A binder for the ribosomal silencing factor RsfS from Chloroflexota has to cover a patch of aromatic and aliphatic side chains that is interspersed with acidic ones. The chemical problem is to bury the nonpolar surface while leaving each carboxylate with either water or a polar partner.

The target sequence is: MERLKETRLFKLEEAEYHLAGGVALDTLELARHIVETIADKKGENVLLLDIQNISILADYFVIGSTTSERQAKAIVAEIKQEMKQTFDVRPLHIEGEPDSGWVLMDYGDVVVHLLTQEMRDYYDLEDLWQDGRTVVRML

The starting design, a minibinder of 67 residues, is: MLIIPSEKILLFLVVGIYYQMPGVELSIDELKEVTREVLSLWREKPELFPTKEDFKNIVREKILEAQ

Predicted starting complex, target first:
């Protein structure tokens, strides 16, 4: 049994991971909205994983494939806009540039991973986290 | 060819590999340190990371060394 599951408090101790306002209300609803936003902007293979029982790093991962730098920019911008407008939430951190093939958007309890298919295949992120519960899979 | 991931992105990869390793027990701070070591090694000797299996093997080795 891994200690990371038992040390959930590390996620909650980081002030930079807490968003002001309604972050504590419905993390799953926030994650589902991000999935819809990615799909609306034609992101591919969108996956929502519940990882609450295996990791303290987040409650949910949202993983989507991007097909171009322009699309990745558009998806990132739309997620930021929708999260602010719908939930009054801003990302704690955005890591990676749209042209890097992997952008991470950290919303505290929800972490968004936008990858090119090539990067997704190479790093095999969803296989590493396959013990998570699939909540949504959109092709 | 592939861009080396940032430290925070690499941490998610390291933690994912760690969860698949039976009998290994590290704290989050120890996993962050492993992440920094892997990143430093990747930047210094990128020729050690030609395939995803090479990457995974190096991460596993560093995790075991930190135990």
């Amino acid at each position: 049994m891994e200690r990371l599951k038992e040390t959930r408090l590390f996620k909650l101790e980081e002030a930079e991971y807490h968003l002001a306002g309604g972050v504590a209300l419905d993390t799953l609803e926030l994650a589902r909205h991000i999935v819809e936003t990615i799909a609306d902007k034609k992101g591919e293979n969108v996956l929502l994983l519940d990882i609450q029982n295996i990791s303290i790093l987040a409650d949910y991962f949202v993983i989507g494939s991007t097909t171009s730098e322009r699309q990745a920019k558009a998806i990132v911008a739309e997620i930021k806009q929708e999260m602010k407008q719908t939930f009054d939430v801003r990302p704690l951190h955005i890591e990676g540039e749209p042209d890097s093939g992997w952008v991470l958007m950290d919303y505290g309890d929800v972490v968004v991973h936008l990858l090119t298919q090539e990067m997704r295949d190479y790093y095999d992120l969803e296989d590493l986290w396959q013990d998570g519960r699939t909540v949504v899979r959109m092709l | 060819m592939l861009i080396i991931p940032s430290e925070k992105i690499l941490l998610f990869l390291v933690v994912g590999i760690y969860y698949q390793m039976p009998g290994v027990e590290l704290s989050i701070d120890e996993l962050k340190e492993v992440t920094r070591e892997v990143l430093s090694l990747w930047r210094e000797k990128p020729e050690l990371f030609p395939t995803k299996e090479d990457f995974k093997n190096i991460v596993r080795e560093k995790i075991l060394e930190a135990q």

Helix 1 of the binder lies against strand residues of the target, including F61, W102 and L104, and reaches the target's helical L128 and W129. The binder's N-terminal loop and helix 3 meet target Y122. Each round tests one or more replacements against the best design so far, called the parent. All structures are computed, and whether binding rises or falls is likewise a prediction that no measurement has checked.

Round 1 makes Y18H in helix 1, and predicted affinity is essentially unchanged. The tyrosine rests against target L4, whereas the smaller, more polar histidine finds no lasting partner. Binder Y19 also loses its packing with target L4 and I54. These contacts appear to contribute little, and the starting design remains the parent.

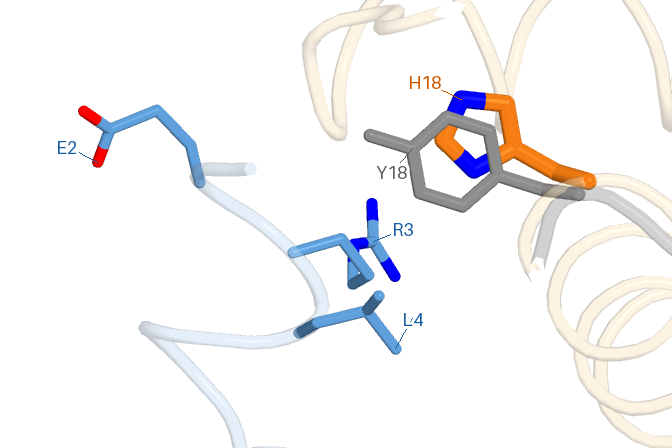
Y18H is shown near target E2, R3 and L4, with the old side chain in gray, the new one in orange and target residues in blue. The close-ups each come from a single predicted structure, whose polar contacts are dashed; the text goes by what most predictions agree on, which may be fewer bonds.

Round 2 combines F12K/W42R, with little effect on predicted binding. Binder F12, in helix 1, sits among target L57, F61, L104 and V111, and its backbone hydrogen-bonds to target W129. Lysine keeps only L104 and V111, presumably through its methylene groups. In helix 2, arginine merely grazes target Y123, against which the tryptophan packs. Elsewhere, binder K8 loses its salt bridge to target D106, while binder F55 gains target Y122 and Y123. Gains may offset losses, and neither replacement is kept.

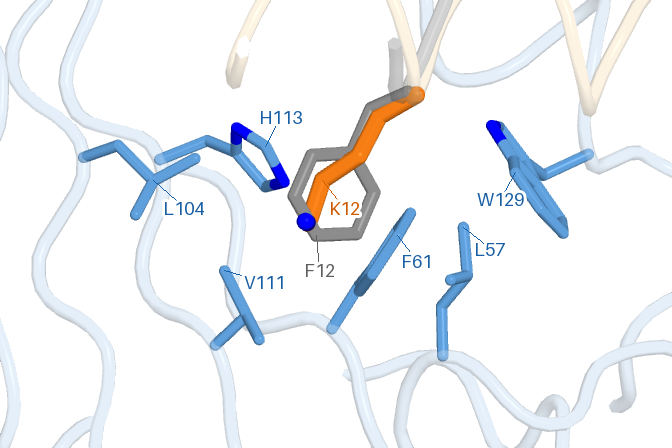
F12K is shown among target L57, F61, L104, V111, H113 and W129.

In round 3, M21Y leaves predicted affinity about where it was. The methionine, in the loop after helix 1, has no persistent contact with the target. The tyrosine variant forms a backbone hydrogen bond to target R3, but binder Q20 stops packing against target L128. The ring itself gains no partner, and the parent stands.

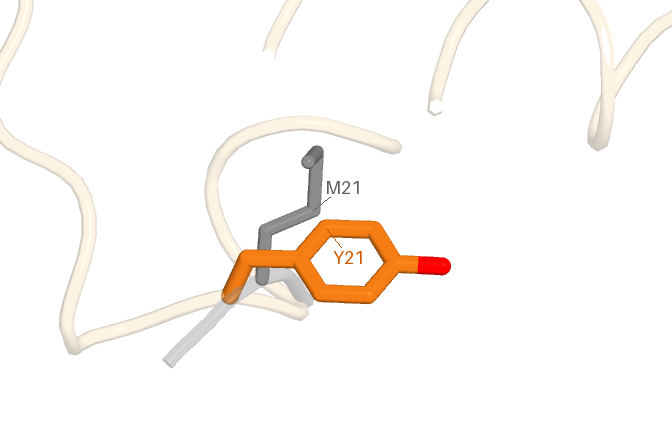
M21Y is shown with no target residue close enough to be drawn.

Round 4 introduces L13F in helix 1, and predicted binding is comparable to the parent's. Leucine lies against target W102, Y123 and L128, and phenylalanine retains Y123 and L128 but loses W102. A larger ring seems to offer no advantage despite the aromatic surroundings, so leucine stays.

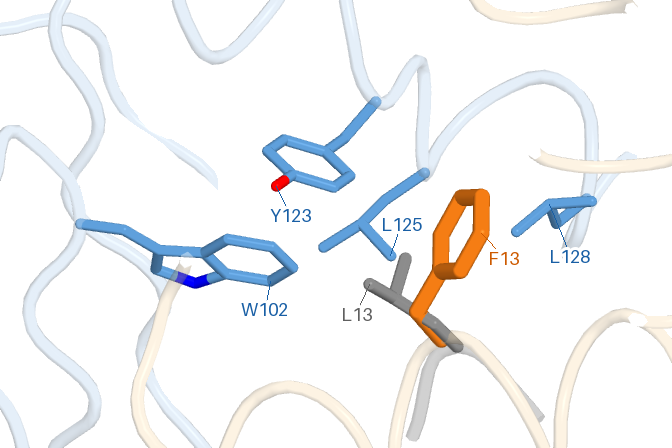
L13F is shown beside target W102, Y123, L125 and L128.

Round 5 makes Y19L in helix 1, and predicted affinity increases. Tyrosine contacts target L4, I54, S55 and W129, with hydrogen bonds to S55 and the backbone of I54. Leucine keeps just the packing with W129, and the binder shifts on the target. The lost contacts do not explain the gain, although removing the rigid ring may let the helix settle more favorably. This variant becomes the parent.

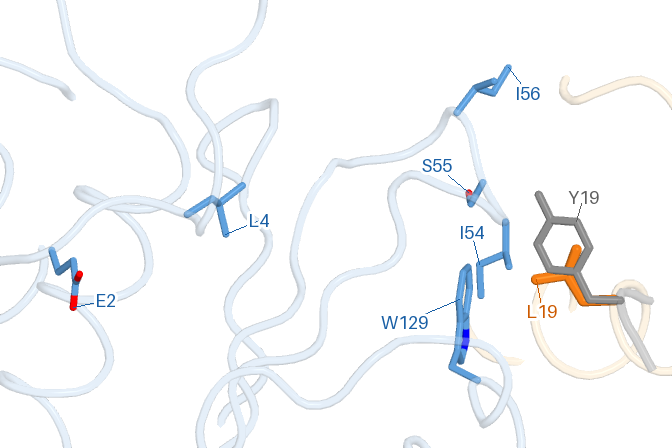
Y19L is shown with target E2, L4, I54, S55, I56 and W129.

With G16A in round 6, predicted binding is weaker. The glycine, in helix 1, lightly touches target L128 and W129, and the alanine variant cannot be placed on the target with confidence. Alanine ordinarily stabilizes a helix relative to glycine, so the likelier cause is steric: the helix may pass too close to the target to admit a methyl group. Glycine is retained.

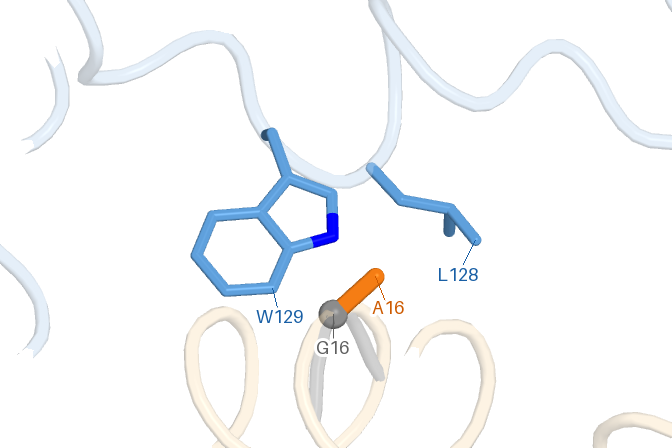
G16A is laid onto the parent's pose beside target L128 and W129.

Round 7 tests G16Y, and predicted affinity decreases. The light contact of glycine with target L128 and W129 gives way to a complex with no reliable geometry. New contacts therefore cannot be assigned, but a space too narrow for alanine would hardly accept a phenol ring. The parent is unchanged.

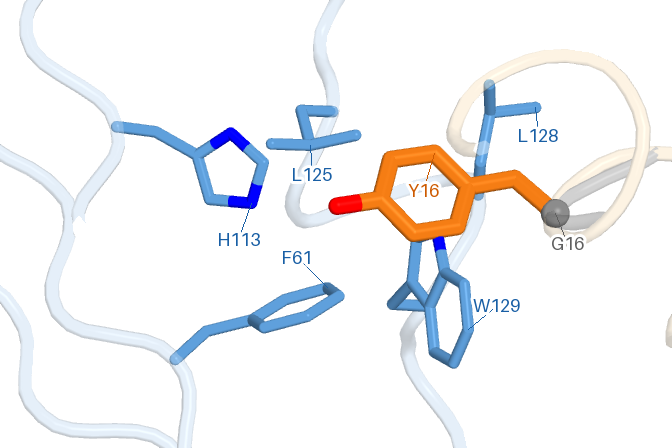
G16Y is laid onto the parent's pose among target F61, H113, L125, L128 and W129.

F12E, in round 8, gives weaker predicted binding. In this parent the phenylalanine contacts target L57, F61, L104, V111 and H113, whereas the position of the glutamate variant is uncertain. Burying a carboxylate in this largely nonpolar pocket is probably costly. The lysine tolerated in round 2, in another parent and with a second replacement, has a longer aliphatic stem and a charge better suited to an acidic site. Glutamate is not adopted.

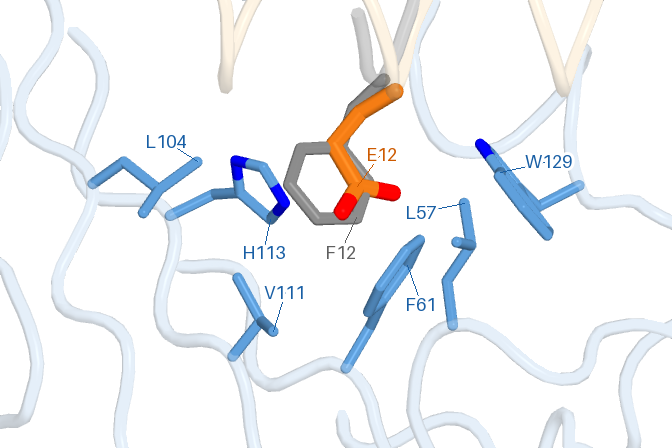
F12E is shown with target L57, F61, L104, V111, H113 and W129.

Round 9 places I28E in helix 2, and predicted affinity holds roughly steady. Both side chains only brush target L57. Binder L2 gains target E118 and M119, while the backbone of binder I3 loses a hydrogen bond to target Y123. A charge seems acceptable at so peripheral a position, but it is not carried forward.

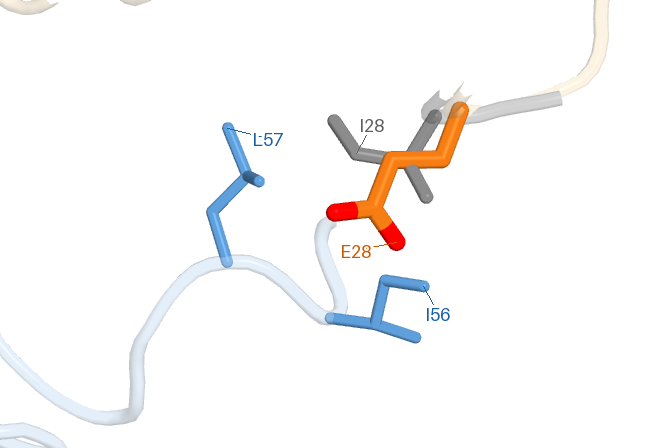
I28E is shown near target I56 and L57.

Round 10 pairs L2I/F12Y, and predicted binding is stronger. In the N-terminal loop, isoleucine keeps the leucine's contacts with target Y122 and Y123 and adds target E118. Tyrosine reproduces the phenylalanine's pocket contacts and its backbone bond to target W129, with no hydrogen bond evident for the new hydroxyl. The branched isoleucine may fit its surface better while the pocket stays filled by a ring, but the gain cannot be assigned to either replacement alone. Both enter the parent.

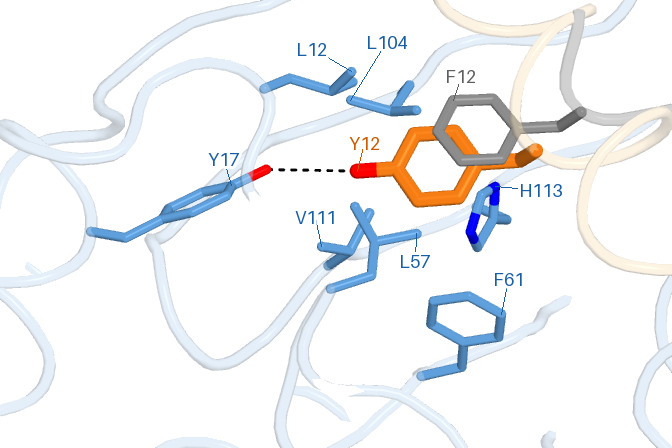
F12Y is shown with target L12, Y17, L57, F61, L104, V111 and H113.

In round 11, G16V/F55W makes predicted binding much weaker. Valine presses against target L57, L128 and W129, where glycine only skims the latter pair. In helix 3, tryptophan keeps the phenylalanine's partners, target Y122 and Y123. Binder L19 gains target I56 and L57, and binder K52 gains packing with target D124, but binder Y12 loses target L57, F61 and its backbone bond to W129. Valine may wedge helix 1 out of place, which would fit the other replacements of this glycine, although the tryptophan could share responsibility. Both are discarded.

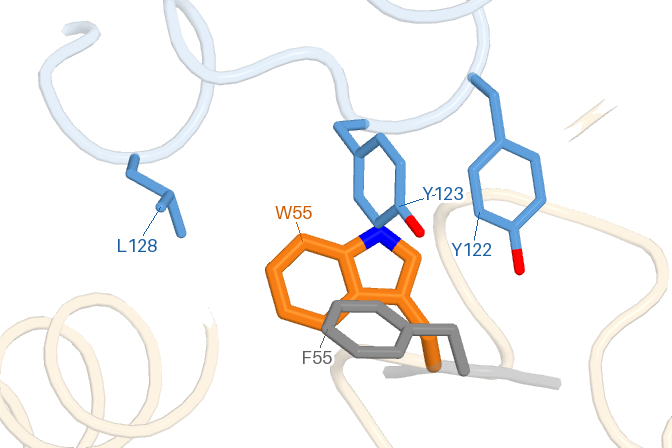
F55W is shown beside target Y122, Y123 and L128.

Round 12 makes I4Y in the N-terminal loop, and predicted affinity decreases. Either residue makes only marginal contact with target Y123. Binder I2, however, loses its packing against that tyrosine, while binder Y18 and I28 pick up target L4 and E6, respectively. The larger side chain may disturb the loop in a way that these distant gains cannot repay. Isoleucine stays.

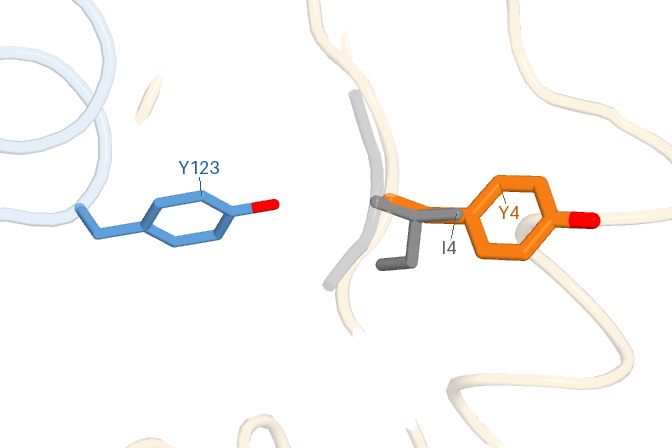
I4Y is shown near target Y123.

Round 13 tests L13M, and predicted binding is much the same. Methionine meets target W102, Y123, L125 and L128, just as leucine does in this parent. These nonpolar side chains of similar volume appear interchangeable here, and the parent is retained.

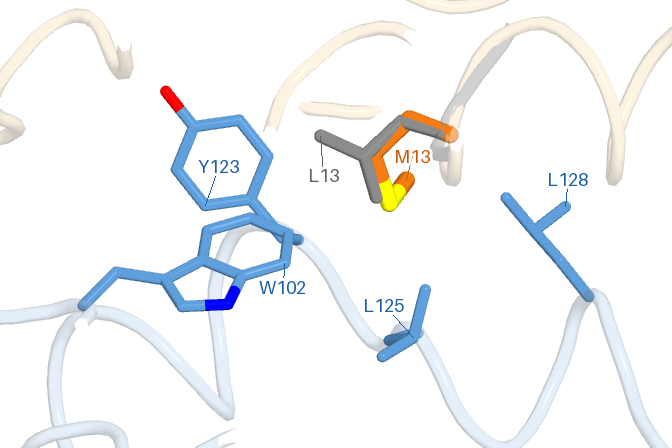
L13M is shown among target W102, Y123, L125 and L128.

Round 14 tests L13P, and predicted affinity increases greatly. Proline preserves the contacts with target W102, Y123 and L125 and gives up L128. It usually destabilizes the interior of a helix because it lacks an amide hydrogen, and the contacts alone do not account for its advantage. Since phenylalanine and methionine each rank alongside leucine, the benefit may come from the compact ring or from a local adjustment of the helix. L13P joins the parent.

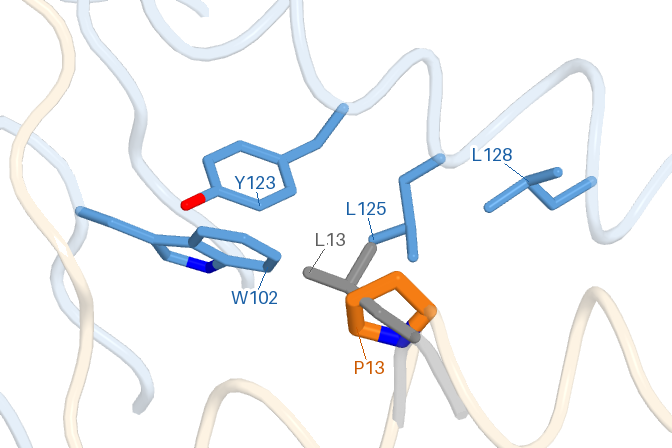
L13P is shown with target W102, Y123, L125 and L128.

With L19R in round 15, predicted binding is stronger. Leucine touches target K5 and W129. Arginine lies along target I54 and W129, hydrogen-bonds to the backbones of target I54 and L128, and forms a salt bridge with target D131. Binder K56 also exchanges packing against target L128 for a salt bridge to D127, and binder Y12 loses its backbone bond to target W129. Arginine plausibly suits this edge because its flexible stem provides nonpolar contact while its charged tip pairs with a carboxylate, a combination neither leucine nor tyrosine offers. It is carried forward.

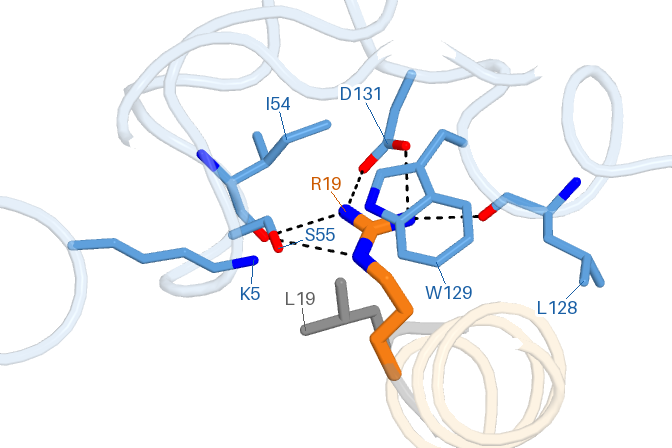
L19R is shown with target K5, I54, S55, L128, W129 and D131.

Round 16 combines I9W/G16I in helix 1, and predicted affinity decreases sharply. In the parent, binder I9 rests against target E95, W102 and L104, and the glycine skims target L128 and W129. The variant yields no dependable model of the complex. Both replacements add bulk to the binding face, so crowding is likely, though their effects cannot be separated. Neither is kept.

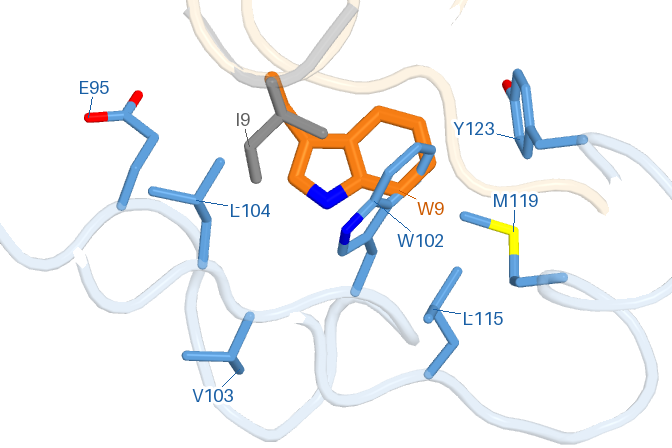
I9W is laid onto the parent's pose among target residues including E95, W102, L104 and Y123.

In round 17, I3P causes no appreciable change in predicted binding. Proline retains the isoleucine's contact with target M119 and its backbone hydrogen bond to target Y123, but loses target S100. Binder M1 also loses its backbone bond to target E118, and binder I2 its packing with target Y123. The loop apparently tolerates this rearrangement, and the parent stands.

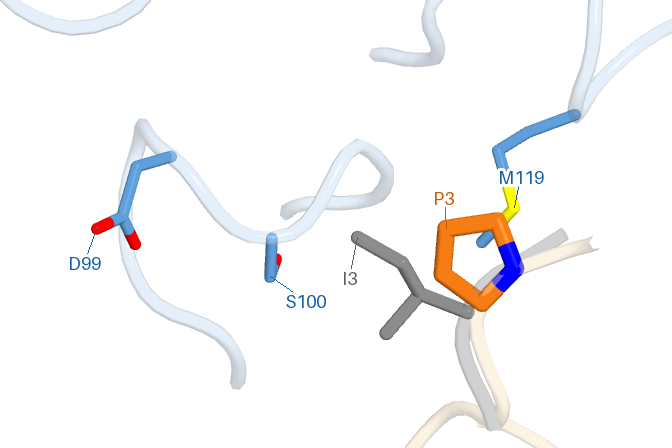
I3P is shown near target D99, S100 and M119.

Round 18 makes I2L/F55Y, and predicted binding is weaker. Isoleucine contacts target E118, M119, Y122 and Y123, of which leucine keeps only Y122. Tyrosine at binder position 55 meets target Y122 and Y123 as phenylalanine does. Binder M1 loses its backbone bond to target E118, while binder L10 gains target Y123. A looser N-terminal loop would agree with round 10, but position 2 is never varied alone, and the added hydroxyl may carry its own cost. Both replacements are set aside.

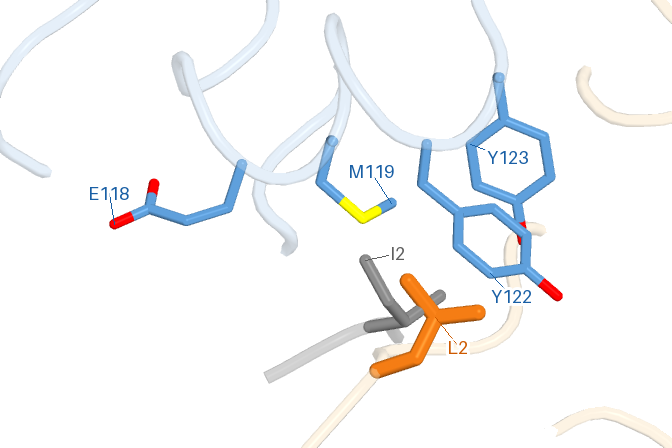
I2L is shown with target E118, M119, Y122 and Y123.

The best design is the parent established in round 15. It differs from the start by L2I/F12Y/L13P/Y19R, and its predicted binding is much stronger, with a confidently modelled interface.

Its sequence is: MIIIPSEKILLYPVVGIYRQMPGVELSIDELKEVTREVLSLWREKPELFPTKEDFKNIVREKILEAQ

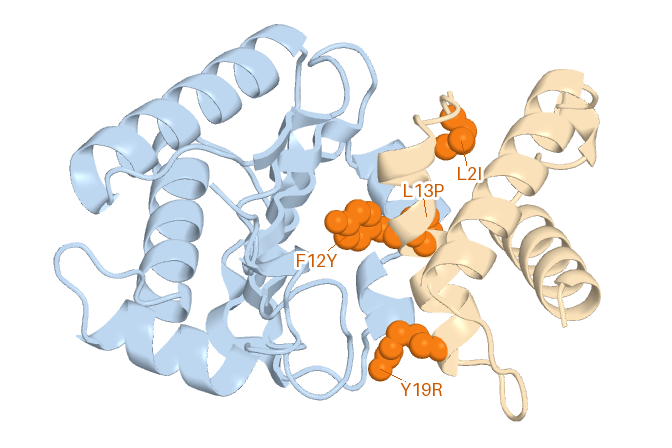
The whole final complex is shown with the target in pale blue, the binder in pale orange and the side chains that differ from the start as orange spheres.

The predictions favor a binder whose first helix fits closely against the target's nonpolar surface. Binder I9 covers target W102 and L104, and an aromatic residue at position 12 fills the pocket around target F61 and V111. Proline is the preferred residue of those tried at position 13, against target W102, Y123 and L125, and glycine is preferred at position 16, opposite target L128 and W129. At position 19 they favor arginine, which reaches both the target's backbone and D131. A second patch, around target Y122 and Y123, is covered by the hydrophobic binder residues I2, W42 and F55, although their individual contributions are not isolated. Nearby, binder K52 and K56 pair with target D124 and D127.

The predictions disfavor every side chain tried at binder position 16, glutamate at position 12 and tyrosine at position 4. Larger rings at positions 9 and 55 are suspect, but appear only in paired replacements. The changes tried at peripheral positions 18, 21 and 28 make little difference. Overall, the computed preference is for a compact nonpolar face without added bulk at its center, bordered by positive charges that meet the target's carboxylates.